Designing a minibinder against Fibrobacter AbiQ

The target, protein AbiQ from Fibrobacter (possibly a single domain): MKEIKTVVLTKDFYERHKDHKEILSNKDGRPYLTLVIEHKDKMFAIPFRTNLKHKFAFYFYSSERKKGDGKGRPGIDYTKAVIIQESDVERNSAIDKKEWLELKKNINTIIREFEEYVKAFKHSLENGDFGVRPVFKFSALQYFIQEIKDF

The starting 70-residue minibinder: MADEFSDEEQERFNRIFDLMLEIFEREGFTTFEELRSSPSIRALVRERNITPAELSDFRLLLILRRLRNQ

Predicted structure:
Amino acid sequence: MKEIKTVVLTKDFYERHKDHKEILSNKDGRPYLTLVIEHKDKMFAIPFRTNLKHKFAFYFYSSERKKGDGKGRPGIDYTKAVIIQESDVERNSAIDKKEWLELKKNINTIIREFEEYVKAFKHSLENGDFGVRPVFKFSALQYFIQEIKDF
Amino acid sequence: MADEFSDEEQERFNRIFDLMLEIFEREGFTTFEELRSSPSIRALVRERNITPAELSDFRLLLILRRLRNQ
């Protein structure tokens, strides 16, 4: 069974990245789902969002087919993932119990989907089409290209 | 309204993906290639000026959806 860990990032993390516009704001303790990178001292951190509208995310409580009212939905946003070290973790995050249960139930699917997203991002760097692909143009991974090449 | 999203490109991105997904499901396609060669997608591409890059992004979405349905 994989351990699910959600965290809040340090003020220093946000200060180092203050000019990186695709990295989401702290929102007074934004939670991130962490995924350990094998053979590295680093982790992916995938942020929780409350107003998601795009499809490159895992949504809580809703299916993508039911987006009829123009309102965003809560979920985790693969496109806004960052790479962190242990020193970037401020504390474990408290999250809604229903959201935690959904993460636990779906964690293997989330890992597979996110790994495929990262794989596609890496491939776009190799192909030279990164800058024209919208799914990667708005991605926070653009600030972690060197780390991703070592992945 | 705490989460920040940026601009008109993001809204366009979401809208064209909803339309392409509707065609994909309505026509019963199982592969991206079936969609790409269809008269319905060709009409949408012309109408909305969908770019090759946006089609490549939609191909990725179909891959992710297949993983979710396993």

The binder's first and fourth helices face a target surface where the Lys53–Phe56 loop, the helix carrying Glu113 and Glu116, and the Val132–Phe138 stretch come together. All structures here are models, so every effect on binding is predicted rather than measured. Each mutant is made from and compared with the reference, the best design so far. Swapped residues belong to the binder, and the partners they touch belong to the target.

1. Arg68, in helix 4, hydrogen-bonds to the Ala57 backbone, lies against Phe58 and forms a salt bridge with Glu113. What does Arg68Lys do? Prediction: Computed binding goes down. Lysine keeps the salt bridge but loses Ala57 and Phe58. Positive charge alone seems insufficient: arginine's flat guanidinium group can serve several partners at once.

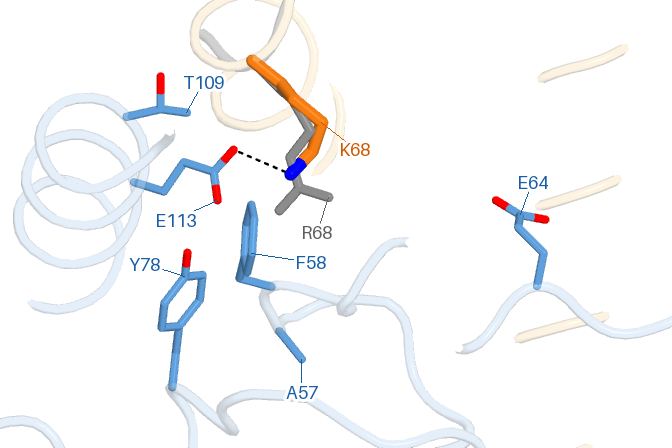
Arg68Lys near target Ala57, Phe58 and Glu113, with the old side chain gray, the new one orange and target residues blue. Dashes in these pictures mark polar contacts in a single prediction; the discussion ignores those that don't recur across predictions.

2. Asp7, in helix 1, has no lasting contact with the target. How does Asp7Ala fare? Prediction: Predicted affinity is about unchanged, and the reference stays. Alanine finds no partner either, so the charge apparently contributes little in this design.

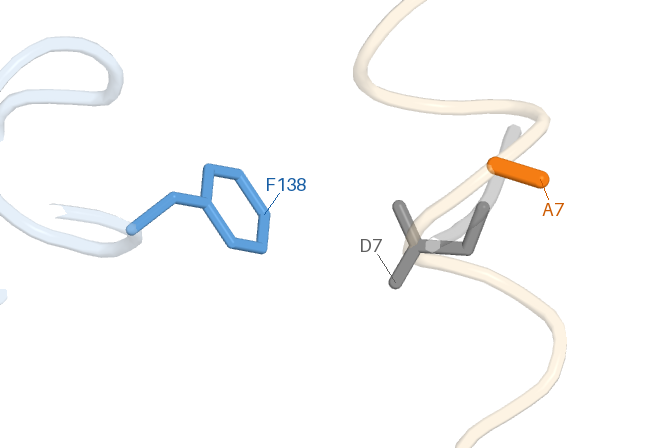
Asp7Ala with target Phe138.

3. Phe13, in helix 1, rests on Phe56, Pro134 and Val135. What follows from Phe13His? Prediction: The mutant outperforms in silico and becomes the reference. Histidine touches only Pro134. Binder Ser56 gains a backbone hydrogen bond with target Arg133, while some contacts elsewhere disappear. A more polar residue may suit this spot, though the contacts do not clearly explain the gain.

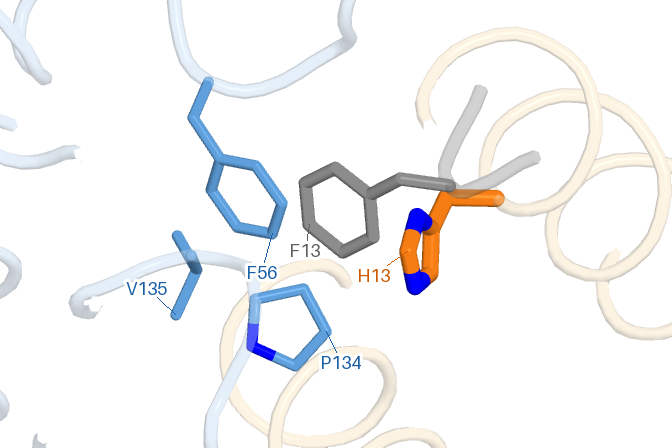
Phe13His beside target Phe56, Pro134 and Val135.

4. Asn14, in helix 1, hydrogen-bonds to the Lys53 backbone. What is the effect of Asn14Arg? Prediction: Predicted affinity falls. Arginine leans on Lys53 without making that bond. It probably fits less precisely than the short amide, and it brings positive charge to a lysine-rich loop.

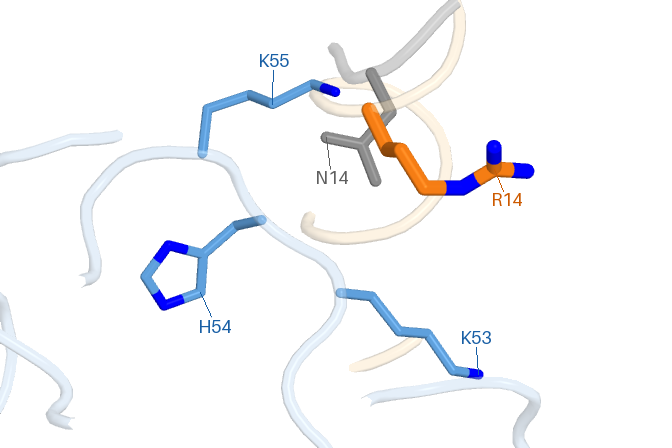
Asn14Arg at target Lys53, His54 and Lys55.

5. Phe5, in the N-terminal loop, sits against Phe138. What happens with Phe5Val? Prediction: Computed binding holds roughly steady, so phenylalanine stays. Valine still reaches Phe138, suggesting that a smaller nonpolar group can do this job.

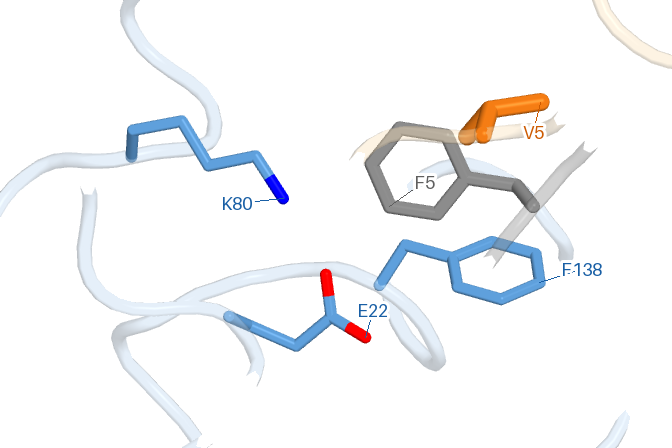
Phe5Val near target Glu22, Lys80 and Phe138.

6. Glu4, in the same loop, grazes Phe138, while Leu67 in helix 4 contacts Arg112, Glu113 and Glu116. What do Glu4Asp and Leu67Ile do together? Prediction: Predicted affinity rises, and both swaps enter the reference. Asp4 has no steady partner, while Ile67 keeps leucine's contacts and adds Thr109. Its branched shape may fit the target helix better, but neither swap is tested alone, so neither can take the credit.

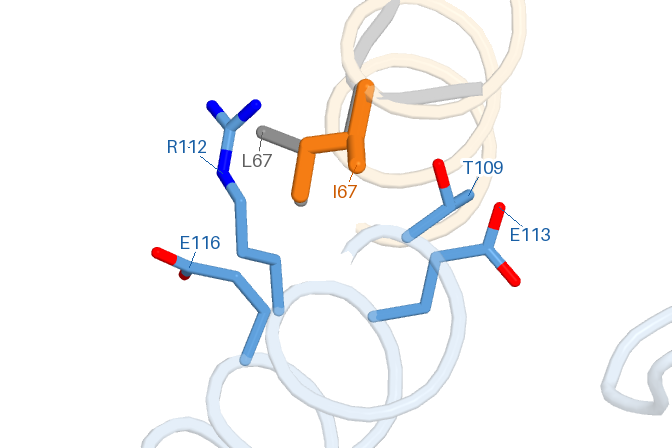
Leu67Ile against target Thr109, Arg112, Glu113 and Glu116.

7. Leu60, in helix 4, nestles against Phe56 and Ala120. How does Leu60Arg compare? Prediction: It underperforms badly in silico. The mutant cannot be placed reliably on the target, so its contacts are unknown. A long, charged side chain is probably hard to bury in this nonpolar patch.

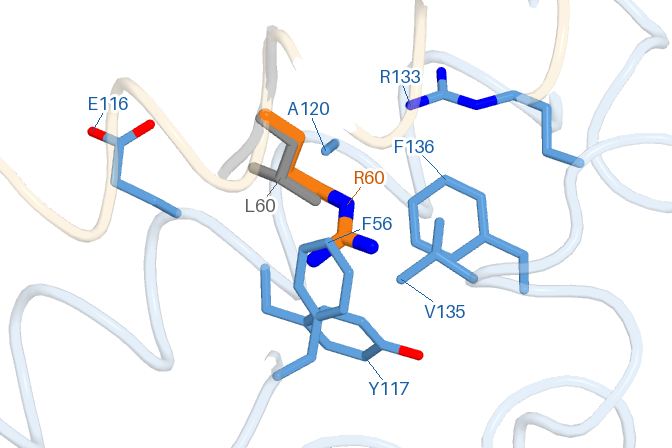
Leu60Arg overlaid on the reference pose, near target Phe56, Tyr117, Ala120 and Val135.

8. Arg68 still engages the Ala57 backbone, Phe58 and Glu113. What comes of Arg68Leu? Prediction: Computed binding goes down sharply, and no trustworthy binding arrangement emerges. Leucine can supply neither the hydrogen bond nor the salt bridge. Alongside the milder loss with lysine, this suggests that both charge and arginine's shape matter.

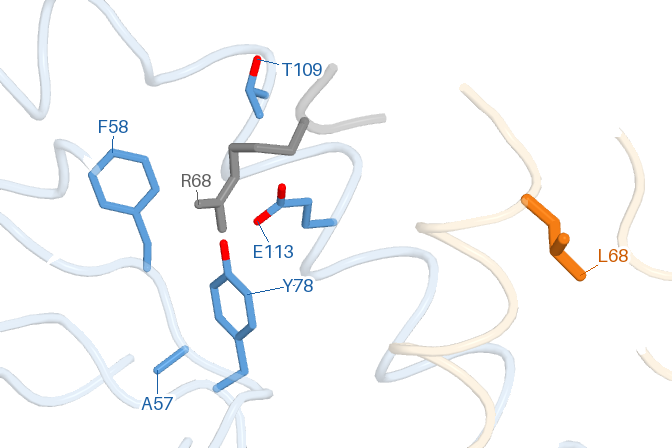
Arg68Leu overlaid on the reference pose, near target Ala57, Phe58 and Glu113.

9. Asp3, in the N-terminal loop, only brushes Lys21 and Glu22. What does Asp3Glu change? Prediction: Predicted affinity rises greatly, giving a new reference. Glu3 forms a salt bridge with Lys21, touches Phe138 and makes backbone hydrogen bonds with Glu22 and Lys80. Binder Ala2 also settles onto target Lys21 and Leu24. The extra methylene seems to provide the reach to anchor this end of the chain, despite the like charge of Glu22.

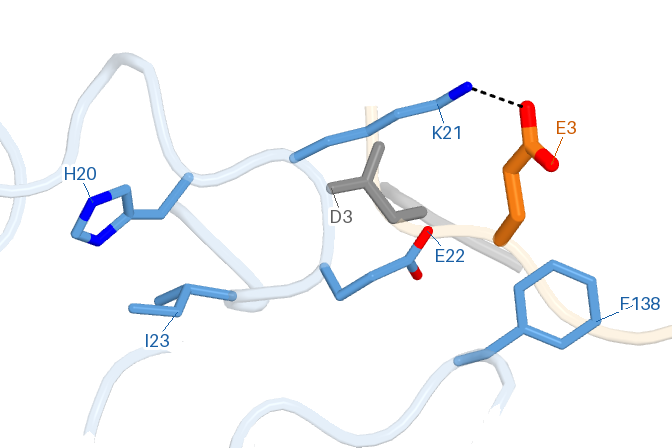
Asp3Glu among target Lys21, Glu22, Ile23 and Phe138.

10. Ala53, in helix 4, lies against Val132 and Arg133. What is the result of Ala53Val? Prediction: Computed binding goes down steeply. Valine keeps Arg133 but loses Val132, and the distant salt bridge from binder Glu3 to target Lys21 breaks. Added bulk at a close approach may shift the whole binder.

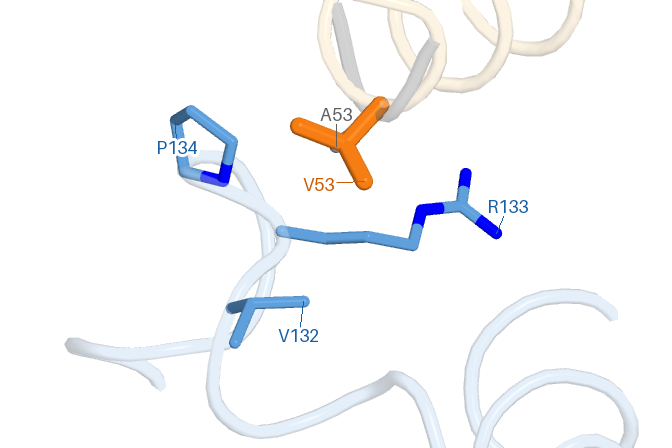
Ala53Val beside target Val132, Arg133 and Pro134.

11. In the current reference, Asp7 forms a salt bridge with Lys53. How does Asp7Glu perform? Prediction: It underperforms in silico. Glutamate makes only glancing contact with Lys53, and the binder's N-terminus loses some of its hold on target Lys21. The longer side chain probably misplaces the charge. The earlier neutral alanine swap removed no such bridge, so context appears to matter.

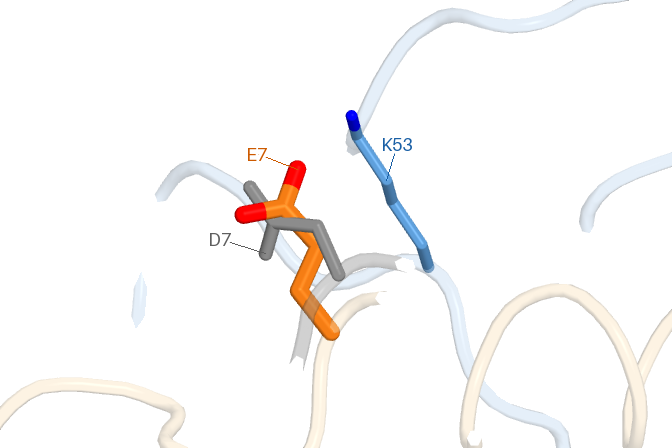
Asp7Glu near target Lys53, with the old binder superimposed on the new pose.

12. Leu60 now touches Phe56, Glu116, Tyr117 and Ala120. What about Leu60Val? Prediction: Predicted affinity falls. Valine retains Phe56 and Ala120 but no longer reaches Glu116 or Tyr117. Staying nonpolar costs less than arginine does, yet leucine's length seems necessary to fill the space.

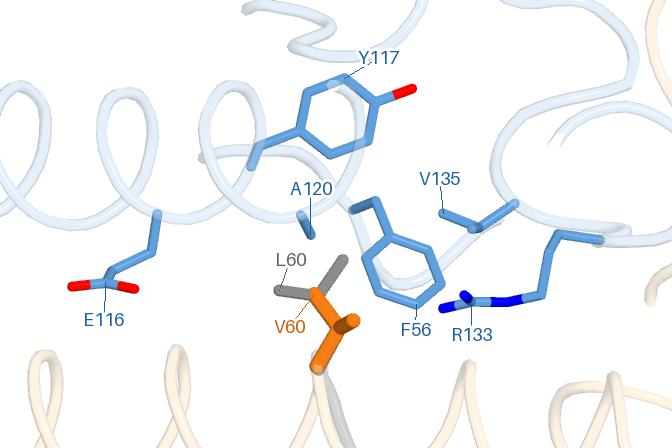
Leu60Val among target Phe56, Glu116, Tyr117 and Ala120.

13. Asp4 now forms a salt bridge with Arg49 and lies near the like-charged Asp77, while Leu64 in helix 4 touches Glu113. What do Asp4Tyr and Leu64Tyr do together? Prediction: The mutant underperforms severely in silico, and its position on the target is uncertain. Tyr4 gives up a charge and Tyr64 may crowd the interface. Either or both could be responsible.

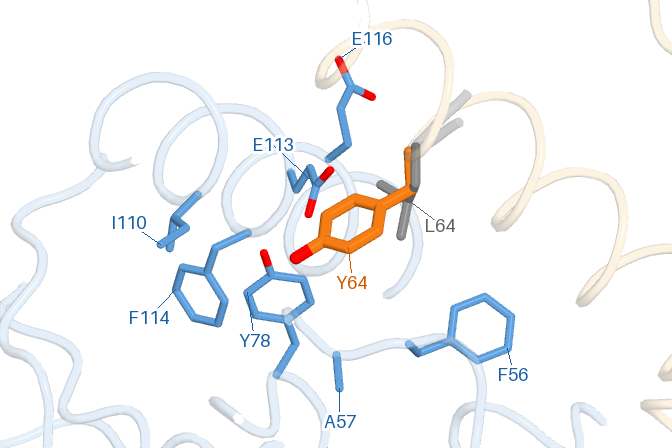
Leu64Tyr overlaid on the reference pose, near target Phe56, Tyr78, Glu113 and Phe114.

14. Ile63, in helix 4, rests on Glu116, and Gln70 at the C-terminus hydrogen-bonds to Arg112. How does pairing Ile63Glu with Gln70Trp turn out? Prediction: Computed binding goes down a long way. Glu63 puts a negative charge beside Glu116, and Trp70 touches Arg112 without the hydrogen bond. N-terminal contacts with target Lys21 and Glu22 are also lost. Repulsion and the missing bond are both plausible causes, and this mutant cannot separate them.

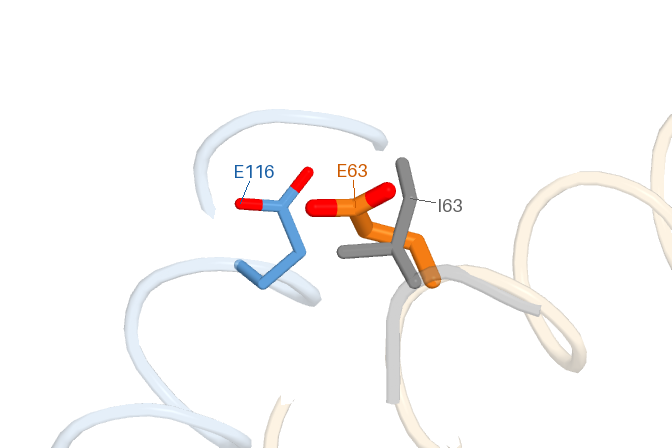
Ile63Glu next to target Glu116.

15. Ala2, in the N-terminal loop, makes a backbone-to-backbone hydrogen bond with Lys21 and touches Glu22 and Leu24. What follows from Ala2Arg? Prediction: Predicted affinity falls. Arginine has no persistent contact, and binder Glu3 loses its salt bridge to Lys21 and its hydrogen bond with Glu22. A small side chain probably lets this segment lie close to the target.

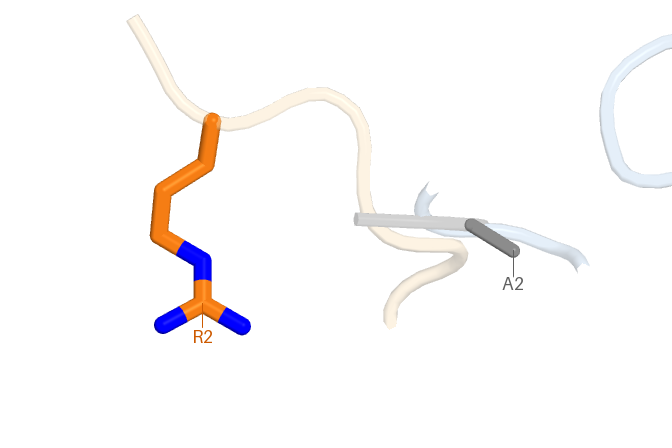
Ala2Arg, with the old binder superimposed on the new pose and no target residue near enough to draw.

16. Asn14 hydrogen-bonds to the Lys53 backbone and now also lies against Lys55. What does Asn14Ser do? Prediction: Computed binding goes down markedly. Serine keeps the hydrogen bond but loses Lys55, and binder Ala2 comes away from the target. Given the arginine result, asparagine seems to combine the needed bond with a suitable size, though the local change hardly explains so large a drop.

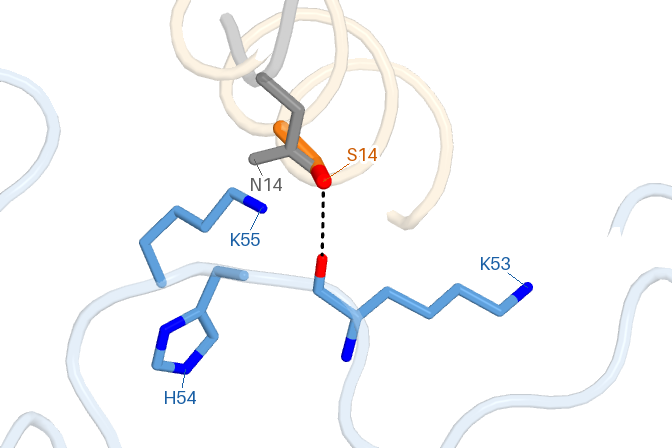
Asn14Ser at target Lys53, His54 and Lys55.

17. Asp57, in helix 4, forms a salt bridge with Arg133, touches Val135 and hydrogen-bonds to its backbone. What is the effect of Asp57Glu? Prediction: Predicted affinity falls steeply. Glutamate keeps Val135 and adds Pro134 but loses the salt bridge, while binder Phe17 parts from target Phe56. Aspartate's shorter reach apparently lets it satisfy both polar partners together.

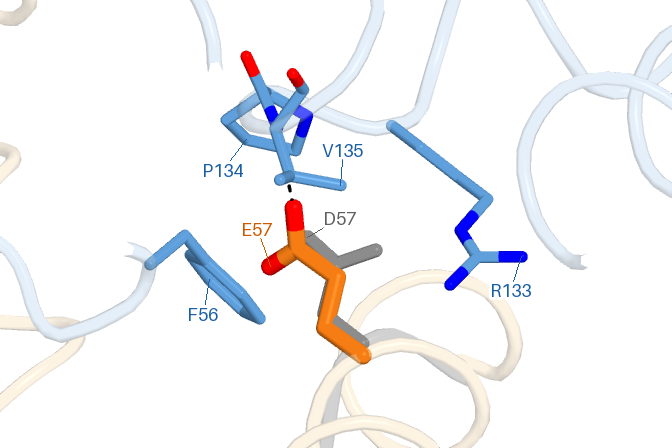
Asp57Glu near target Phe56, Arg133, Pro134 and Val135.

18. His13 rests on Pro134. How does His13Lys compare? Prediction: It performs about equally in silico, and histidine is retained. Lysine also touches Pro134, presumably through its hydrocarbon stem, so a ring appears unnecessary here.

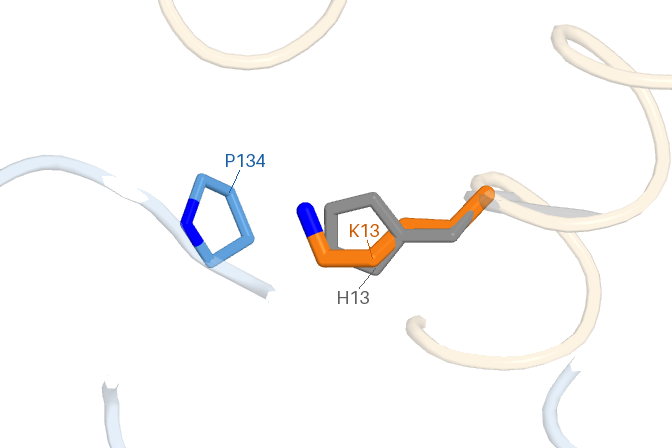
His13Lys beside target Pro134.

The best design overall is the mutant from step 9, which carries Asp3Glu, Glu4Asp, Phe13His and Leu67Ile. It far outperforms the starting binder in silico, with a confidently modeled interface.

Its sequence: MAEDFSDEEQERHNRIFDLMLEIFEREGFTTFEELRSSPSIRALVRERNITPAELSDFRLLLILRRIRNQ

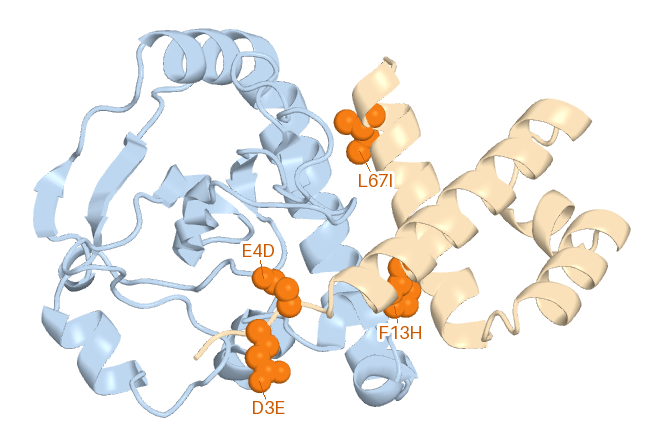
The final complex, with the target pale blue, the binder pale orange and side chains that differ from the start shown as orange spheres.

The predictions favor a binder whose fourth helix fits the target closely. Binder position 60 calls for a leucine-sized nonpolar group against target Phe56 and Ala120, and position 53 for a small residue beside target Val132. Position 57 suits aspartate, linking target Arg133 and the Val135 backbone. Position 68 suits arginine, spanning target Ala57, Phe58 and Glu113. Isoleucine at 67 and aspartate at 4 are supported only as a pair.

At the binder's other end, the models favor a small Ala2 and the longer acid Glu3 at target Lys21, with Asp7 and Asn14 holding the target's Lys53 loop. There is more freedom at position 13, where histidine or lysine serves, and at position 5, where valine matches phenylalanine in an earlier design.

The predictions argue against charge or a shorter side chain at 60, added bulk at 2 or 53, replacing Asn14 or Arg68, and lengthening the acids at 7 or 57. Tyrosines at 4 and 64, and Glu63 with Trp70, are disfavored as pairs. Throughout, charge appears to help most when side-chain length delivers it precisely to its partner.